Engineer: The target is the MsrB domain of peptide methionine sulfoxide reductase MsrA/MsrB from Helicobacter pylori.

Target sequence: DEVLKKKLTKLQYEVTQNKHTEKPFENEYYNKEEEGIYVDITTGEPLFSSADKYDSGCGWPSFSKPINKDVVKYEDDESLNRKRIEVLSRIGKAHLGHVFNDGPKELGGLRYCINSAALRFIPL

Starting nanobody: EVQLVESGGGLVQPGRSLTLSCAASGFISRLERLGWYRQAPGKQRELVAAIAGGIIYYADSVKGRFTISRDNAKNSIYLQMNSLRPEDTALYYCAASEDVEGPRYWGQGTQVTVSS

The structures and binding outcomes discussed here all come from prediction, not from measurement.

What happens with R33L in the binder's CDR1 together with D99Q in CDR3?

Analyst: Predicted affinity is about the same, so the starting design remains the parent. Binder R33 hydrogen-bonds to the backbone of target G57 and C58, whereas leucine rests against target F25. Glutamine at 99 gives up the aspartate's salt bridge to target R82. The binder shifts, however, so that its E32 pairs with R82 and its Y37 bonds to the G57 backbone, which may offset the losses.

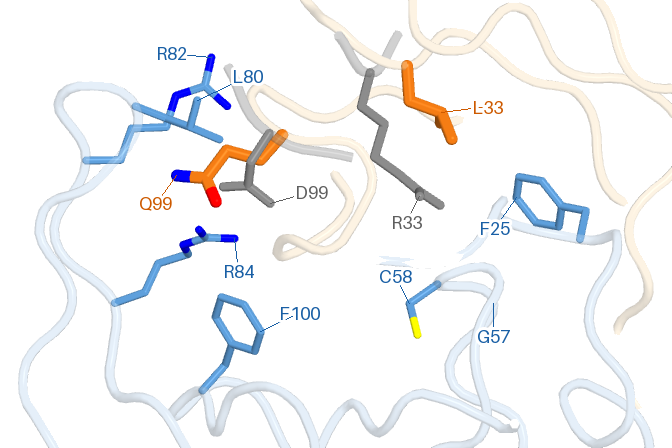
R33L and D99Q, with old side chains in gray, new ones in orange, and target residues including F25, G57, C58 and R82 in blue. These views use one predicted model apiece and draw its polar contacts as dashes; the text counts only contacts that most of the models share.

Engineer: What if R33L is paired with P103Y in CDR3?

Analyst: Predicted affinity decreases sharply. The mutations remove the arginine that bonds to the target backbone and put a large ring in place of a proline that only grazes target D102. No reliable binding pose emerges, so the new contacts are unknown and neither mutation can be singled out.

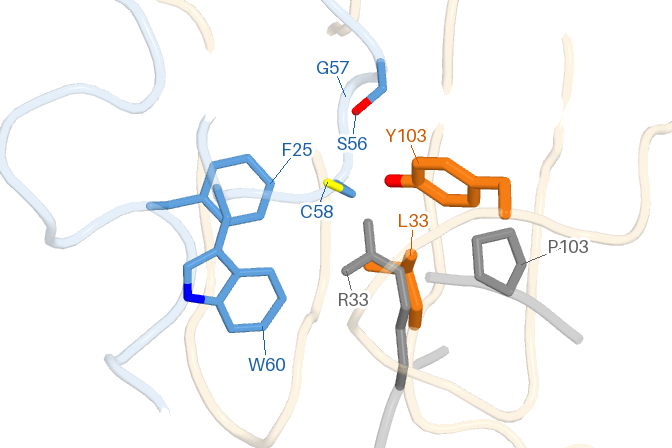
R33L and P103Y, shown with target F25, G57, C58 and W60.

Engineer: How about I55V in CDR2 with R104Y in CDR3?

Analyst: Predicted affinity increases, and this variant becomes the parent. Binder R104 sits close to target R82, another positive charge. Tyrosine removes that likely repulsion and lies against target C58, while binder D99 gains a salt bridge to target R84. At 55, isoleucine contacts target P24 and E26, but the shorter valine only skims that loop. Charge relief is a plausible explanation, though the two mutations are not separated here.

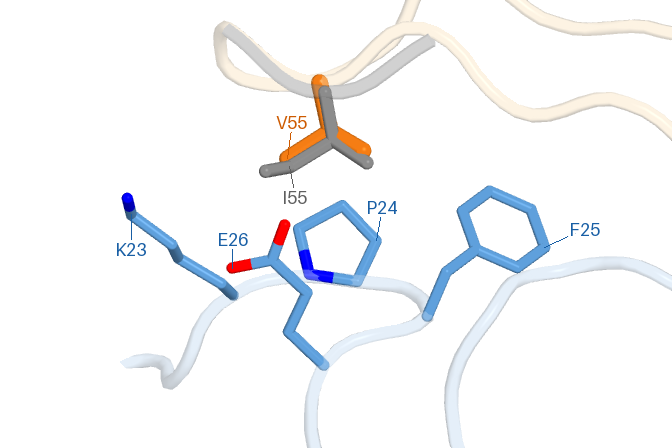
I55V beside target K23, P24, F25 and E26.

Engineer: What does D99Y in CDR3 do to that parent?

Analyst: It causes a large decrease in predicted affinity. Tyrosine lies against target L80 and R82 and hydrogen-bonds to the L80 backbone, but the aspartate's salt bridge to target R84 is gone. Binder E101 also loses its hydrogen bond to target H98. Beside these arginines, added surface appears to be a poor trade for negative charge.

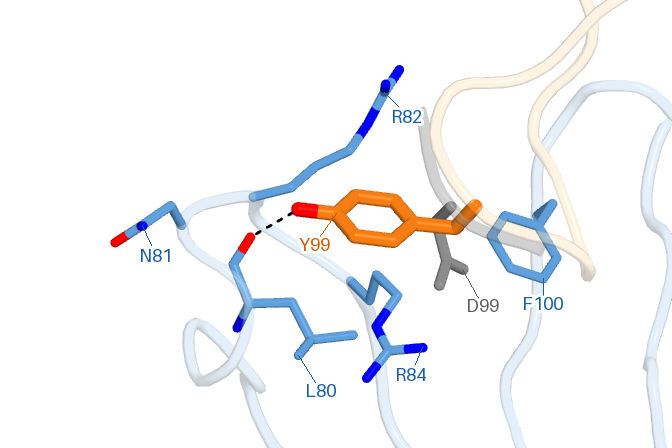
D99Y with target L80, R82, R84 and F100.

Engineer: And R33L combined with Y57M in CDR2?

Analyst: Predicted affinity falls steeply. In the parent, binder R33 bonds to the backbone of target G57 and C58, and binder Y57 sets its ring against target F25. Changing both may loosen two neighboring holds at once, but the variant's placement is too uncertain to show what leucine and methionine do.

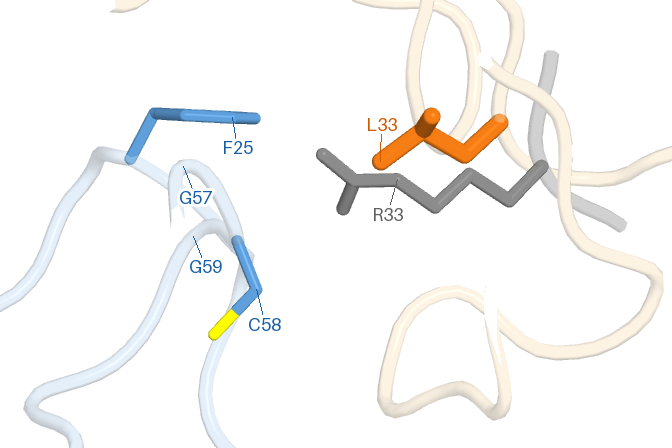
R33L near target F25, G57, C58 and G59.

Engineer: What comes of Y104K in CDR3?

Analyst: A decrease in predicted affinity. The tyrosine's contact with target C58 disappears, and lysine brings a positive charge back beside target R82. Binder S97 gains a hydrogen bond to R82, but that apparently does not make up for the lost packing and the likely repulsion.

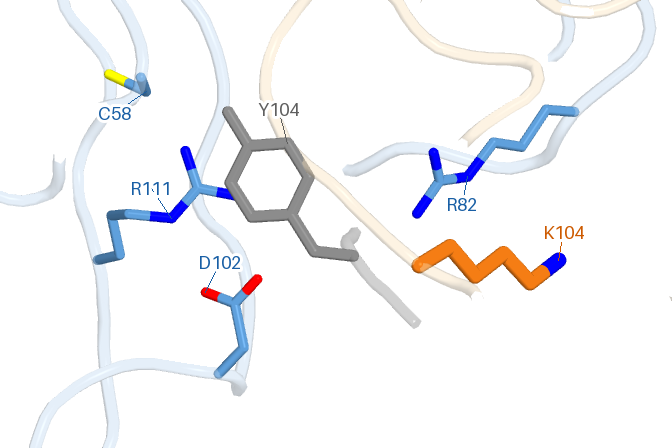
Y104K with target C58, R82, D102 and R111.

Engineer: How does V100W, also in CDR3, fare?

Analyst: Predicted affinity decreases greatly. The binder's valine sits against target W60, and with tryptophan there is no dependable model of the complex. The double ring may simply be too large for a space that suits a compact hydrophobic side chain.

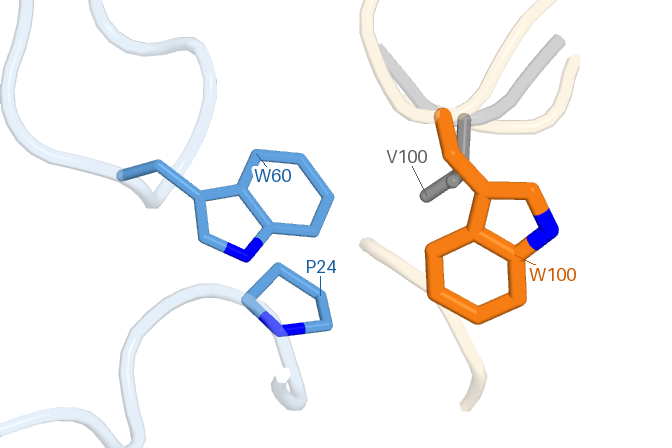
V100W beside target P24 and W60.

Engineer: What about R33Y in CDR1, on its own?

Analyst: This variant has lower predicted affinity than the parent. Tyrosine still hydrogen-bonds to the backbone of target G57, but loses both the bond and the packing that arginine makes with target C58. Arginine's flexible reach and multiple hydrogen-bond donors probably suit this stretch of backbone better than a rigid ring with one hydroxyl.

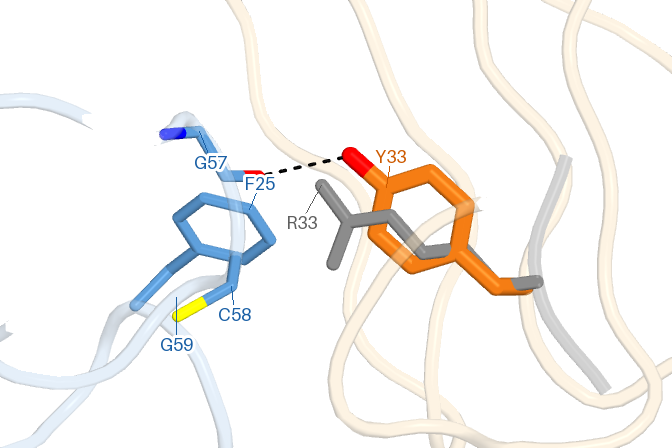
R33Y with target F25, G57, C58 and G59.

Engineer: Suppose the binder takes R33N in CDR1 and Y57I in CDR2.

Analyst: Then predicted affinity drops far below the parent's. Asparagine may be too short to reach the target backbone as arginine does, and isoleucine lacks the ring that meets target F25. Both ideas are inferences from the parent, because this variant has no trustworthy pose.

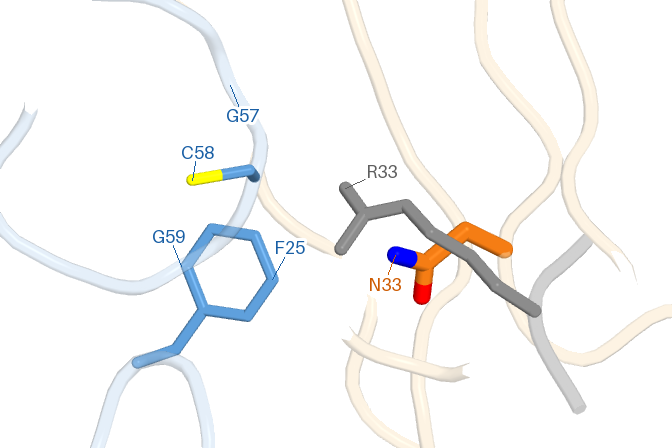
R33N alongside target F25, G57, C58 and G59.

Engineer: What happens when L31I in CDR1 accompanies Y104K?

Analyst: Predicted affinity is essentially unchanged, and the parent stays. Lysine again trades the tyrosine's contact with target C58 for a position near the positive target R82. Since Y104K alone lowers predicted affinity, L31I seems to compensate. The contacts do not explain how, as neither leucine nor isoleucine at 31 touches the target consistently.

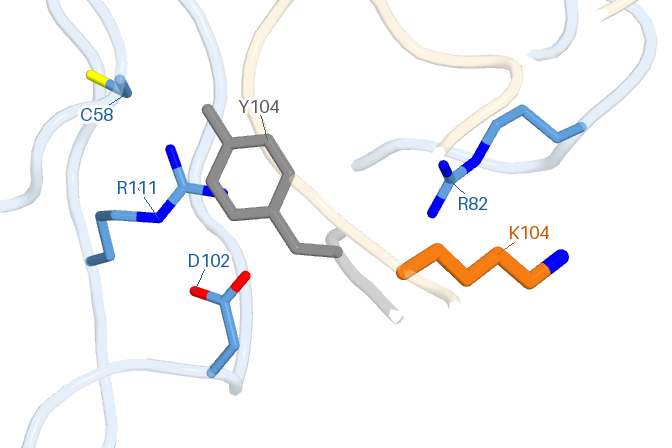
Y104K near target C58, R82, D102 and R111.

Engineer: And V100L with P103I, both in CDR3?

Analyst: The pair increases predicted affinity, and both mutations pass into the new parent. Leucine rests on target W60, as valine does. Proline at 103 contacts target F100 in the outgoing parent, while isoleucine only brushes target D102 and R111, and binder R33 loses its bond to target G57. These contacts do not account for the gain. One possibility is that replacing proline lets the loop settle differently.

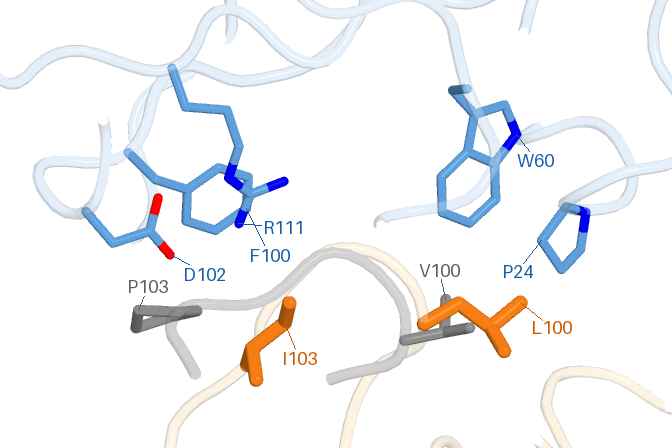
V100L and P103I with target P24, W60, F100, D102 and R111.

Engineer: What does Y104R do, restoring the starting residue at that CDR3 position?

Analyst: Predicted affinity decreases. In this parent, binder Y104 lies against target R82 and F100, whereas arginine finds no lasting contact. The salt bridge between binder E98 and target R82 is also lost. Together with Y104K alone, this suggests that a neutral ring suits the surroundings of R82 better than a positive side chain.

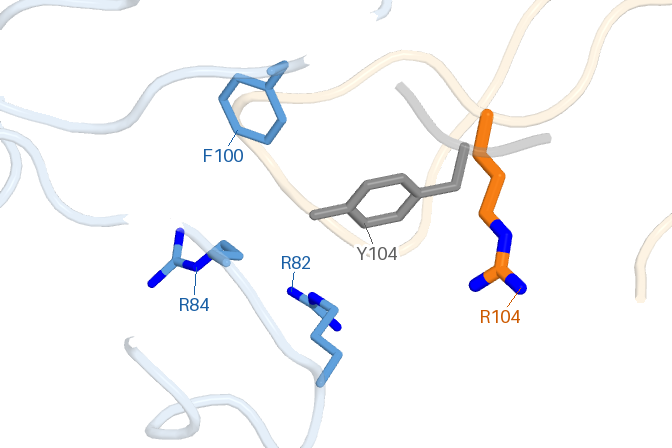
Y104R beside target R82, R84 and F100.

Engineer: How about E101Y and I103Y together in CDR3?

Analyst: There is a large decrease in predicted affinity. Binder E101 nestles among target T21, W60, H98, F100 and C113. It forms a salt bridge with target R84, a hydrogen bond with H98 and a backbone hydrogen bond with target R111. Disrupting that network is a likely cause, but the variant cannot be placed reliably, and tyrosine at 103 may contribute too.

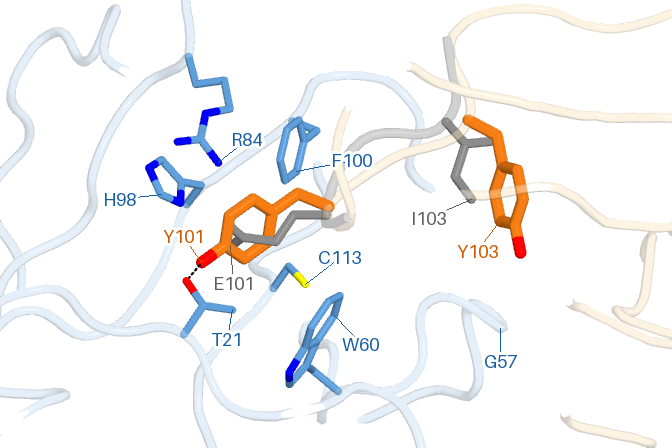
E101Y and I103Y with target W60, R84, H98, F100 and C113.

Engineer: What follows from A50L in CDR2 plus Y105E in CDR3?

Analyst: Predicted affinity is much lower, and the binding pose is left unresolved. In the parent, binder A50 fits against target F25 and binder Y105 hydrogen-bonds to target R82. Leucine might crowd F25, and glutamate might fail to reach R82 despite its complementary charge. This variant cannot distinguish those possibilities.

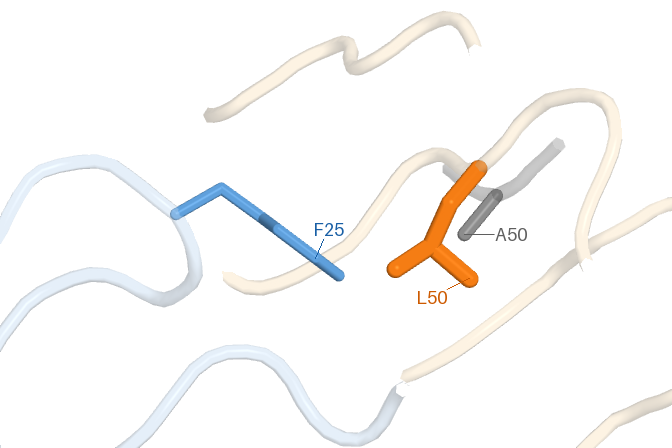
A50L next to target F25.

Engineer: And the single CDR3 mutation E101W?

Analyst: It decreases predicted affinity sharply. Tryptophan keeps the backbone hydrogen bond to target R111 and the glutamate's packing partners, and also reaches target G97, I114 and N115. But it loses the salt bridge to target R84 and the hydrogen bond to target H98, and binder Y104 comes away from target F100. This pocket appears to reward charge and hydrogen bonding more than extra bulk.

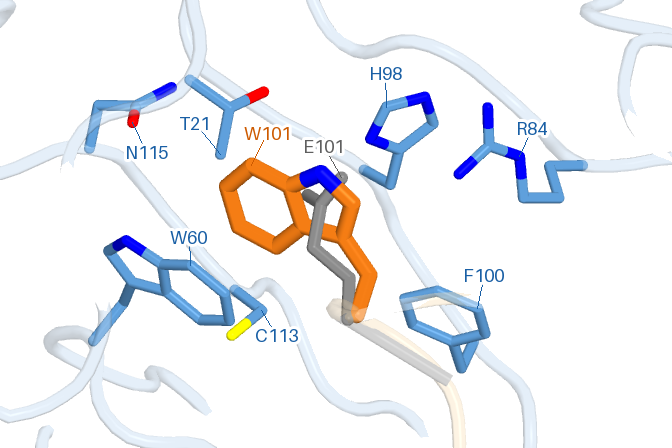
E101W among target T21, W60, R84, H98, F100, C113 and N115.

Engineer: What about L100V, returning that CDR3 position to valine?

Analyst: Predicted affinity increases slightly, and the mutation is kept. Both side chains lean on target W60. Elsewhere, binder Y57 gains contact with target Y30, while binder E101 stops packing against target H98 but keeps its hydrogen bond. The smaller valine may fit a little more comfortably. This also points to P103I as the source of the gain when it arrives with V100L, since it is now the only difference from that earlier parent.

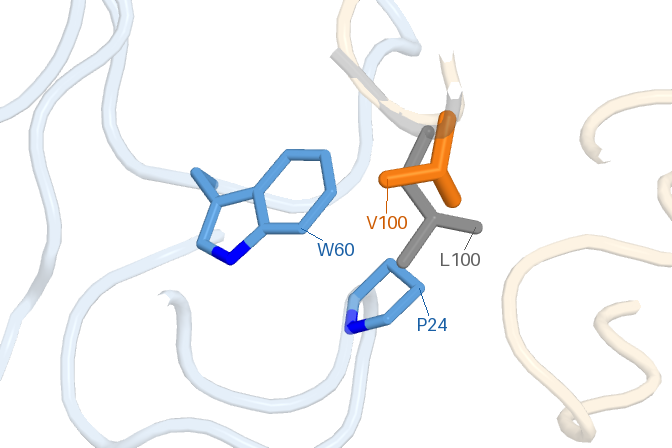
L100V with target P24 and W60.

Engineer: Which design comes out best overall?

Analyst: This last variant, which differs from the start by I55V, P103I and R104Y. Its predicted affinity is far higher than the starting nanobody's, and its interface is modelled with confidence.

Final sequence: EVQLVESGGGLVQPGRSLTLSCAASGFISRLERLGWYRQAPGKQRELVAAIAGGVIYYADSVKGRFTISRDNAKNSIYLQMNSLRPEDTALYYCAASEDVEGIYYWGQGTQVTVSS

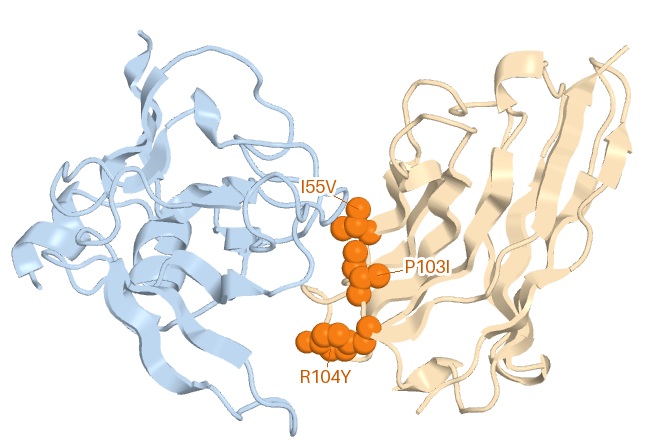
The whole final complex, with the target in pale blue, the binder in pale orange and the side chains that differ from the start as orange spheres.

Engineer: So what does this target want from a binder?

Analyst: The predictions favor an acidic CDR3 facing the target's arginines. Binder E101 pairs with target R84 and hydrogen-bonds to target H98, binder D99 also pairs with R84, and binder E98 pairs with target R82. Tyrosines at binder 104 and 105 add packing and a hydrogen bond at R82. Binder position 100 does best with a compact hydrophobic residue against target W60, and 103 favors isoleucine over proline despite little direct contact.

Outside CDR3, they favor keeping binder R33 against the backbone of target C58, with the binder's small A50 and aromatic Y57 joining its framework L47 around target F25. The evidence for 50 and 57 comes only from paired mutations, and the effect of valine at 55 is never isolated.

They argue against large aromatics at binder 99, 100 or 101, against positive charge at 104, and against replacing 33 and 57 together. Above all, they favor keeping the salt bridges to target R84, even where a bigger side chain would touch more of the target.